Substitutions in a nanobody against the toxin RelE

The starting design is a 117-residue nanobody (VHH) modelled against the addiction module toxin RelE from Mucilaginibacter.

Target sequence: MYRLVVLKSAAEDIKESAKWYEEQKEGLGKRFKSQVLHKLNNVQRNPLLYAVKFSEQFRFAQVDVFPFLIVFEIVGDEVRVNSVFHTSRNPSRF

Starting design: QVQLVESGGGLVQAGDSLRLSCAASGRTFDIAEMGWFRQAPGKERERVASILLKTDRTDYADSVKGRFTISRDNAKRTLYLQMNTLKPEDTAVYYCAAKVGLDTVYWGQGTQVTVSS

This is the structural model for those sequences.
């Protein structure tokens, strides 16, 4: 079983997005965090189901219900979560 | 819709350097990851280097580590590949690619790099 490591950048992503959702509707931030956690548990159980398609390093998982992607990598026995970002309008600084 | 245009390819001698550029336009705010790929005649397209735009984490193919450097300029919406110590084995069409969302990848038309011995 892989060890799940949520890097600081990903933890901040989750916190910021959950705060924004909670400001929109009471309980929505909690629901967002719950869906992120659910997906992270699935990734931890079987990270190889999320194929590398672009790099040999970075893998992407879609958060259920919410338009967010989890970016992670496998390093040894660790699943390292790099970021959690919105799929439209503002995840890229290009 | 993302458009990618590569430039900077050409014919060089082994040991030379080249810098490739990839100008991105359109809906570039959705790009999660960018990279350079190459395809030599009769071979499958292979990843050369990639960069995760949110964190600047990079990944390189073993065959180019230490020789090639991927970088970017957000203000110019441009991706770069600095290729040093070029070898004849680096001869290929080089493609810029941008990953949007989970499965969508946009490709440029490619730029030819030819390294003669």
């Amino acid at each position: 079983m892989y060890r799940l490591v949520v890097l600081k950048s990903a933890a901040e992503d989750i916190k910021e997005s959950a705060k924004w959702y909670e400001e929109q509707k009471e309980g929505l931030g909690k629901r967002f965090k719950s869906q992120v956690l659910h997906k992270l548990n699935n990734v931890q159980r079987n990270p190889l189901l999320y194929a590398v398609k672009f790099s040999e390093q970075f893998r992407f998982a879609q958060v259920d219900v919410f338009p967010f992607l989890i970016v992670f990598e496998i390093v040894g026995d660790e699943v390292r979560v790099n970021s959690v970002f919105h799929t439209s309008r503002n995840p890229s600084r290009f | 819709q993302v458009q990618l245009v590569e430039s900077g390819g050409g014919l060089v001698q082994a040991g030379d350097s080249l810098r490739l550029s990839c100008a991105a336009s359109g809906r570039t705010f959705d790009i999660a990851e960018m990279g350079w790929f190459r395809q030599a005649p009769g071979k499958e397209r292979e990843r050369v280097a990639s960069i995760l735009l949110k964190t600047d984490r990079t990944d390189y193919a073993d065959s180019v580590k230490g020789r090639f450097t991927i970088s970017r300029d957000n203000a110019k919406r441009t991706l770069y590949l600095q290729m040093n110590t070029l070898k004849p084995e680096d001869t290929a069409v080089y493609y810029c690619a941008a990953k949007v969302g989970l499965d969508t990848v946009y490709w440029g038309q490619g730029t030819q790099v030819t390294v003669s011995s």

Residues are numbered sequentially along each chain, without an antibody numbering scheme. The structures are computed rather than measured, so every effect on binding is a prediction.

The binder lies across the target's strands and neighbouring loops. Binder Glu33, Phe37, Ser50, Ala97, Lys99 and Val105 surround target Phe54. Binder Ala32, Leu52 and Leu102 cover a hydrophobic patch formed by target Phe58, Phe60, Leu69, Val71 and Phe85. CDR1, CDR2 and the framework meet the target's terminal Phe94, and salt bridges include binder Arg47 to target Glu56 and binder Arg57 to target Glu73. All substitutions are in the binder.

1. Val105Trp enlarges a CDR3 residue that rests against target Phe54. Predicted affinity is lower, and the starting design stays. The mutant cannot be placed reliably on the target, so crowding by the indole is only a possible explanation.

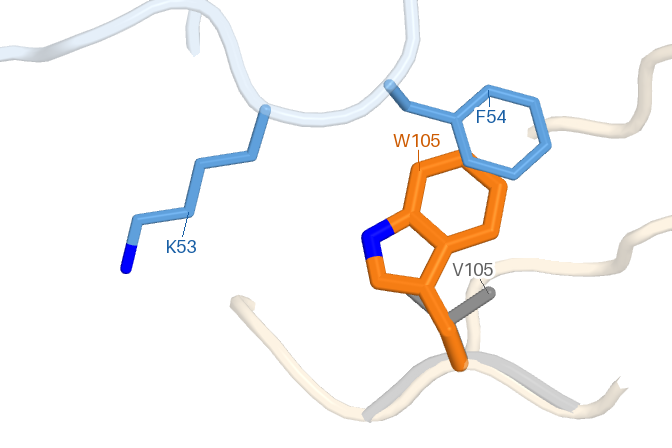
Val105Trp is overlaid on the earlier pose beside target Lys53 and Phe54, with the old side chain gray, the new one orange and target residues blue. Here and below, any dashes link polar atoms that lie close in one sampled model; a bond that most other predictions lack is treated as absent in the text.

2. Ala32Val adds two methyl groups in CDR1, where alanine touches target Phe60 and Phe85. The modelled interface improves, making this the best design so far. Valine sits against target Phe85 and gains no new partner, so the contacts do not explain the result; it may simply fill the nonpolar space better.

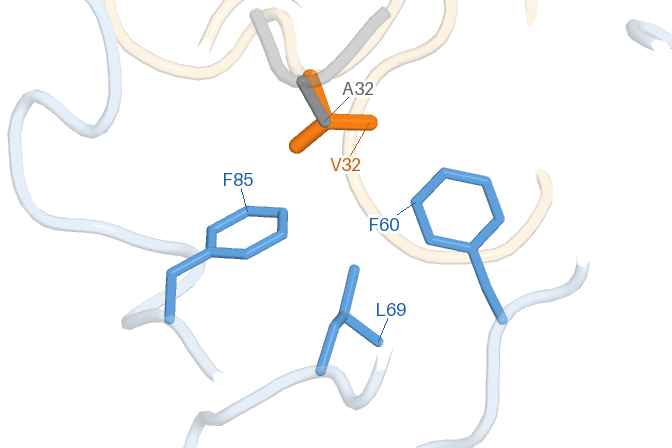
Ala32Val is shown with target Phe60, Leu69 and Phe85.

3. Gly101Leu puts a side chain on a CDR3 glycine that grazes target Leu69. The modelled interface deteriorates sharply, and glycine is kept. No dependable binding pose emerges. Leucine may lack room, or the loop may need a backbone shape that glycine adopts more easily.

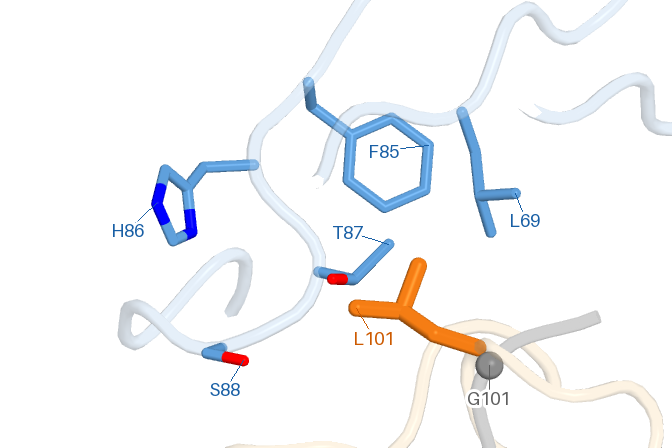
Gly101Leu is overlaid on the earlier pose near target Leu69 and Phe85 through Ser88.

4. Leu52Ile moves the branch point of a CDR2 side chain touching target Phe58, Phe60 and Val71. Predicted affinity is much higher, and Ile52 joins Val32 in the best design so far. Isoleucine keeps both phenylalanines and trades target Val71 for Phe85. Binder Val32 reaches target Leu69, while binder Ser50 and Lys54 hydrogen-bond to the target backbone at Phe54 and Arg89, respectively. Salt bridges to target Asp13 and Glu73 disappear. The gain may reflect this wider resettling as much as local packing.

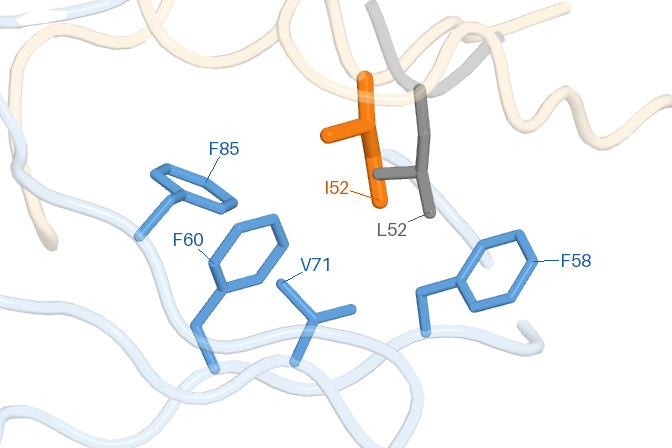
Leu52Ile appears among target Phe58, Phe60, Val71 and Phe85.

5. Phe29Arg, Ile31Ala, Val32Thr and Thr58Asp come together. Beforehand, Phe29 lies against target Arg93 and Val32 against target Leu69 and Phe85; Ile31 skims target Phe94, and Thr58 skims target Gln57 and Phe58. The mutant has much lower predicted affinity and is dropped. Arg29, Thr32 and Asp58 make only glancing contacts, and Ala31 has no consistent partner. Lost packing at binder positions 29 and 32 is a plausible cause, though no substitution is isolated.

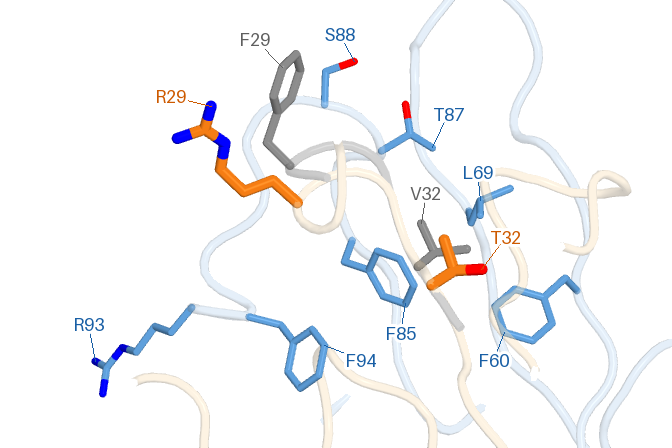
Phe29Arg and Val32Thr are shown with target residues including Leu69, Phe85 and Arg93.

6. This mutant combines Phe29Glu, Lys54Tyr, Asp59His and Lys99Phe. Phe29 touches target Arg93, Lys54 meets target Phe85, Arg89 and Asn90, Asp59 hydrogen-bonds along target Ser55 to Gln57, and Lys99 lies on target Phe54 and Phe60. The modelled interface deteriorates greatly, so none is kept. Glu29 stays on target Arg93 and Tyr54 bonds to the backbone of target Thr87, but His59 lacks the aspartate's backbone bonds. Target Phe60 loses binder residues 33 and 99, and target Phe85 loses binder Val32. Together these losses may outweigh the new contacts.

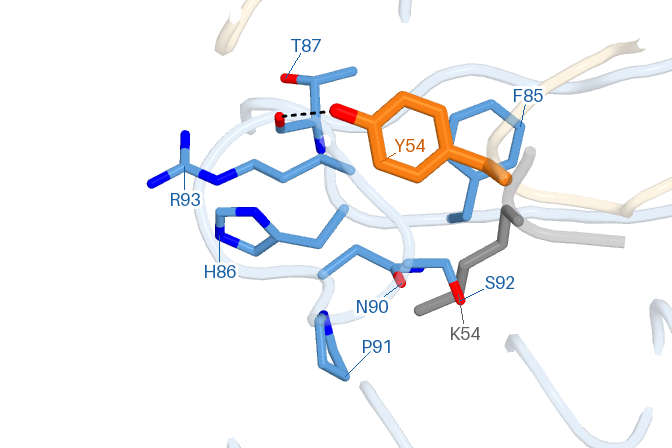
Lys54Tyr is drawn with target residues including Phe85, Thr87, Asn90 and Arg93.

7. Val105Ser makes the side chain against target Phe54 smaller and polar. Predicted affinity is lower, so valine remains. Serine only brushes the ring, suggesting that valine's nonpolar surface is useful here.

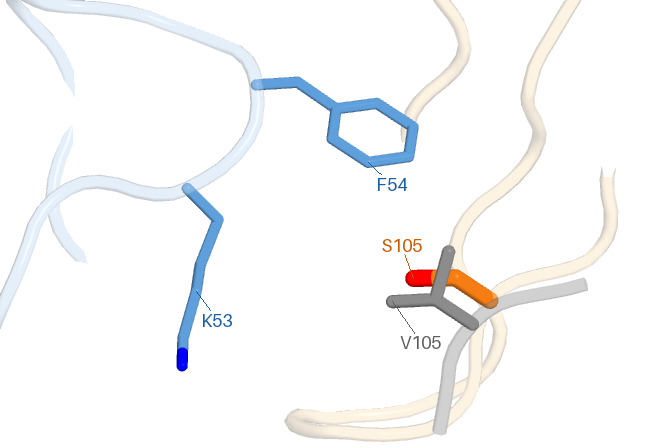
Val105Ser is shown beside target Lys53 and Phe54.

8. Val32Phe places an aromatic ring where valine contacts target Leu69 and Phe85. The result is much lower predicted affinity, and the substitution is discarded. The mutant's placement is too uncertain to assign contacts, but the ring may be too bulky for a good fit.

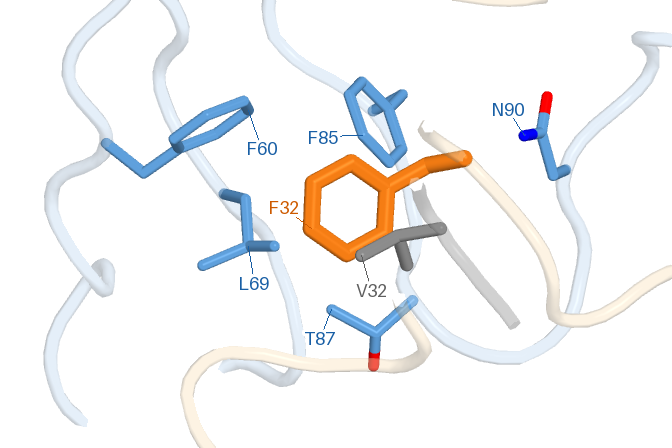
Val32Phe appears with target residues including Phe60, Leu69 and Phe85.

9. Val32Ile, Glu33Leu, Leu53Met and Asp59Ser are combined. Val32 touches target Leu69 and Phe85, Glu33 target Phe54 and Phe60, and Leu53 target Phe94, while Asp59 bonds along target Ser55 to Gln57. The modelled interface deteriorates markedly, and the set is dropped. All three new hydrophobic residues find target phenylalanines, but Ser59 makes none of the aspartate's hydrogen bonds, and binder Arg47 loses its salt bridge to target Glu56. Nonpolar contact apparently does not compensate, although the individual effects cannot be separated.

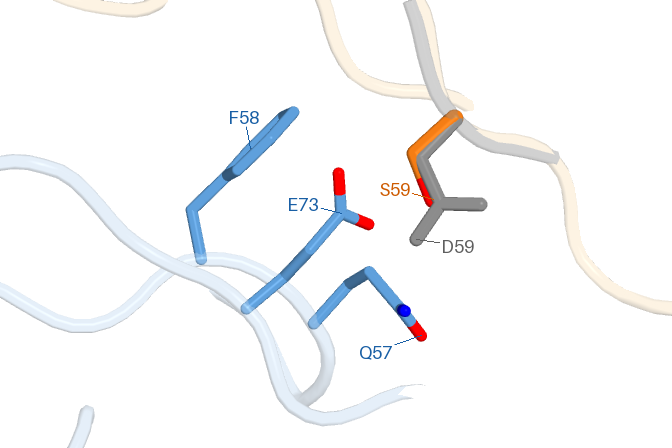
Asp59Ser is shown near target Gln57, Phe58 and Glu73, with the old binder overlaid on the new pose.

10. Leu53Gln introduces an amide where leucine leans on target Phe94. Predicted affinity is much lower, leaving the best design so far unchanged. Glutamine still touches that ring, and its backbone bonds to target Arg93. Binder Arg57 regains target Glu73, but binder Ile52 loses target Phe85, and binder Lys54 loses target Arg89 and Asn90. The cost may lie in disturbing these CDR2 neighbours.

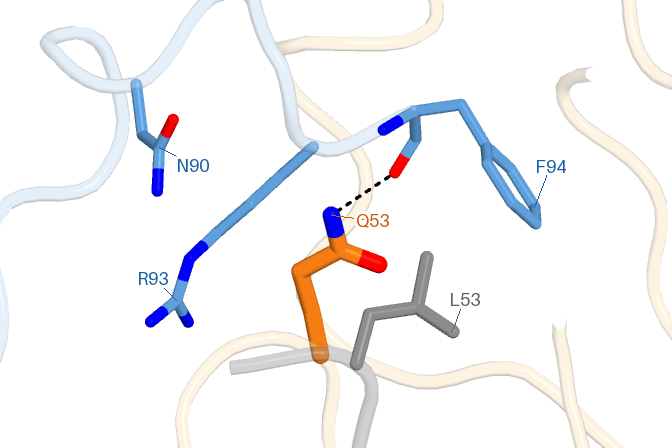
Leu53Gln is drawn with target Asn90, Arg93 and Phe94.

11. Met34Lys brings a charge to a CDR1 position contacting target Phe94. The modelled interface deteriorates severely, and methionine stays. Lysine loses that contact and only grazes target Phe54, while the hydrogen bonds from binder Ser50 and Lys54 to the target backbone vanish. A charged amine probably suits this environment poorly.

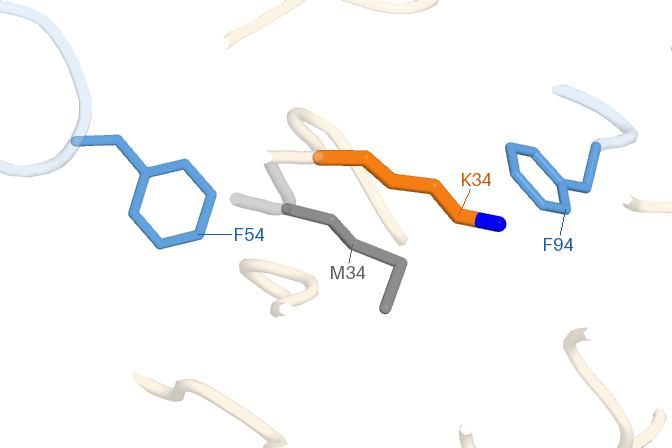
Met34Lys is shown with target Phe54 and Phe94.

12. Val105Gly removes the side chain that meets target Phe54. This mutant has lower predicted affinity and is set aside. Glycine makes no lasting target contact. With tryptophan and serine also trailing valine, a medium-sized nonpolar residue seems to fit best.

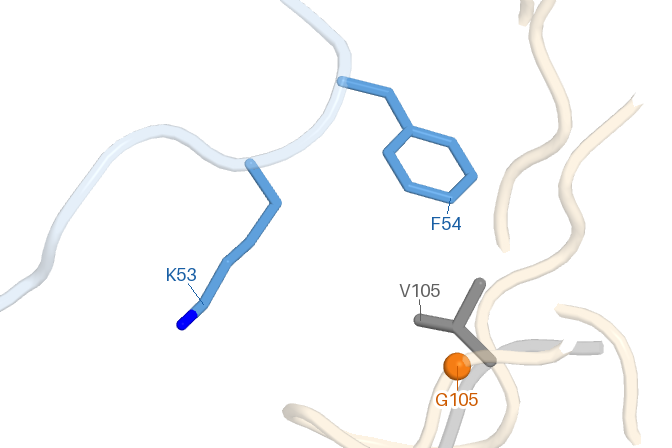
Val105Gly appears beside target Lys53 and Phe54.

13. Thr28Arg, Phe29Val, Asp30Thr and Asp59Ile are made together. Thr28 skims target Phe94, Phe29 touches target Arg93, Asp30 hydrogen-bonds to target Ser88, and Asp59 bonds along target Ser55 to Gln57. Predicted affinity is far lower, and none carries forward. Arg28 remains peripheral, Val29 loses regular contact, and Thr30 rests on target Thr87. Ile59 touches target Gln57 and Phe58 without hydrogen bonding. Every mutant lacking Asp59 has fared badly, which suggests its bonds matter, but each carries other substitutions too.

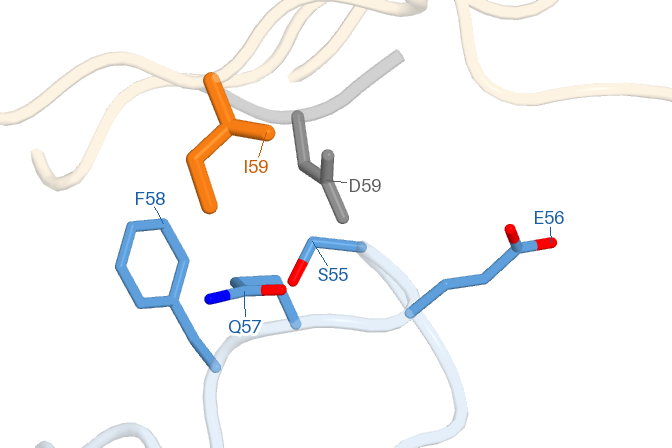
Asp59Ile is shown along target Ser55, Glu56, Gln57 and Phe58.

14. This mutant combines Asp30Ser, the reversion Ile52Leu, Leu53Gln and Lys99Met. Asp30 bonds to target Ser88, Ile52 contacts target Phe58, Phe60 and Phe85, Leu53 meets target Phe94, and Lys99 lies on target Phe54 and Phe60. The modelled interface improves, and all four enter the best design so far. Ser30 brushes target Thr87, Leu52 returns from target Phe85 to Val71, Gln53 keeps target Phe94, and Met99 adds target Lys53. Binder Glu33 and Arg47 bond to the backbone of target Phe54 in place of binder Ser50, and binder Arg57 recovers its salt bridge. Methionine may help by keeping a long nonpolar chain while removing a positive charge near target Lys53, but it is not tested alone. Gln53, harmful beside Ile52, is tolerated here, suggesting that its effect depends on its neighbours.

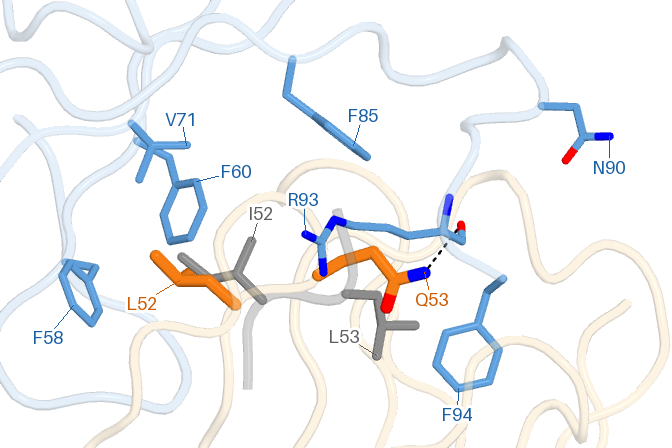
Ile52Leu and Leu53Gln are drawn with target residues including Phe58, Val71, Phe85 and Phe94.

15. Val32Phe is tried in this new background, where valine touches target Phe60, Leu69 and Phe85. Predicted affinity is lower, and valine is retained. Phenylalanine reaches the same residues, so the contacts leave the loss unexplained. Excess bulk would fit both results for this substitution.

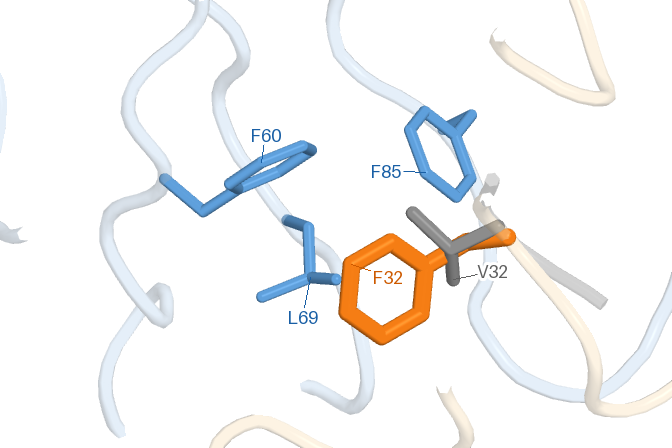
Val32Phe is shown against target Phe60, Leu69 and Phe85.

16. Ser50Asp, Arg57Gly, Ala98Lys and Asp103Gln each alter a charge. Ser50 contacts target Phe54, while Arg57 lies on target Phe58, pairs with target Glu73 and bonds to target Asn82. Ala98 and Asp103 lightly touch target Phe54 and Lys53, respectively. The modelled interface deteriorates steeply, and the mutant is rejected. It has no trustworthy pose to interpret. Removing the arginine and placing charges near the target's Phe54 ring are both possible causes.

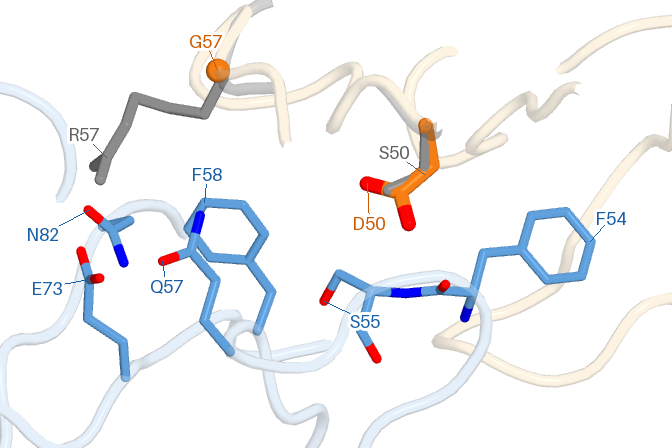
Arg57Gly and Ser50Asp are overlaid on the earlier pose near target residues including Phe54, Phe58, Glu73 and Asn82.

The best design overall is mutant 14, which differs from the start by Asp30Ser, Ala32Val, Leu53Gln and Lys99Met. Its predicted affinity is much higher than the starting design's, and its interface is modelled with moderate confidence.

Final design: QVQLVESGGGLVQAGDSLRLSCAASGRTFSIVEMGWFRQAPGKERERVASILQKTDRTDYADSVKGRFTISRDNAKRTLYLQMNTLKPEDTAVYYCAAMVGLDTVYWGQGTQVTVSS

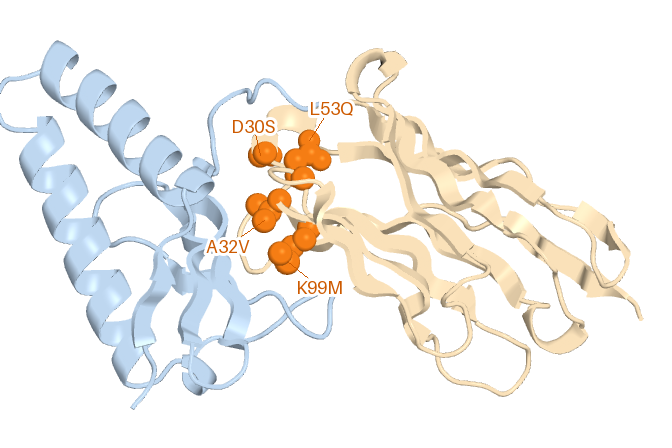
The final complex shows the target in pale blue and the binder in pale orange, with side chains that differ from the start as orange spheres.

Against this target, the predictions favor moderately sized nonpolar side chains on its exposed hydrophobic residues: binder Val32 on target Phe60, Leu69 and Phe85, binder Val105 on target Phe54, and binder Met34 on target Phe94. Binder position 52 takes leucine or isoleucine, depending on the surrounding sequence, over target Phe58 and Phe60. Binder Met99 and Gln53 are supported only as part of a combination.

Around that core, the favored design keeps polar partners: binder Glu33, Arg47 and Asp59 along the target loop from Phe54 to Gln57, and binder Arg57 near target Glu73 and Asn82, though none is tested alone. The predictions argue against large aromatics at binder positions 32 and 105, shrinking Val105, lysine at 34, leucine in place of Gly101, and combinations that give up the hydrogen bonds of Asp59.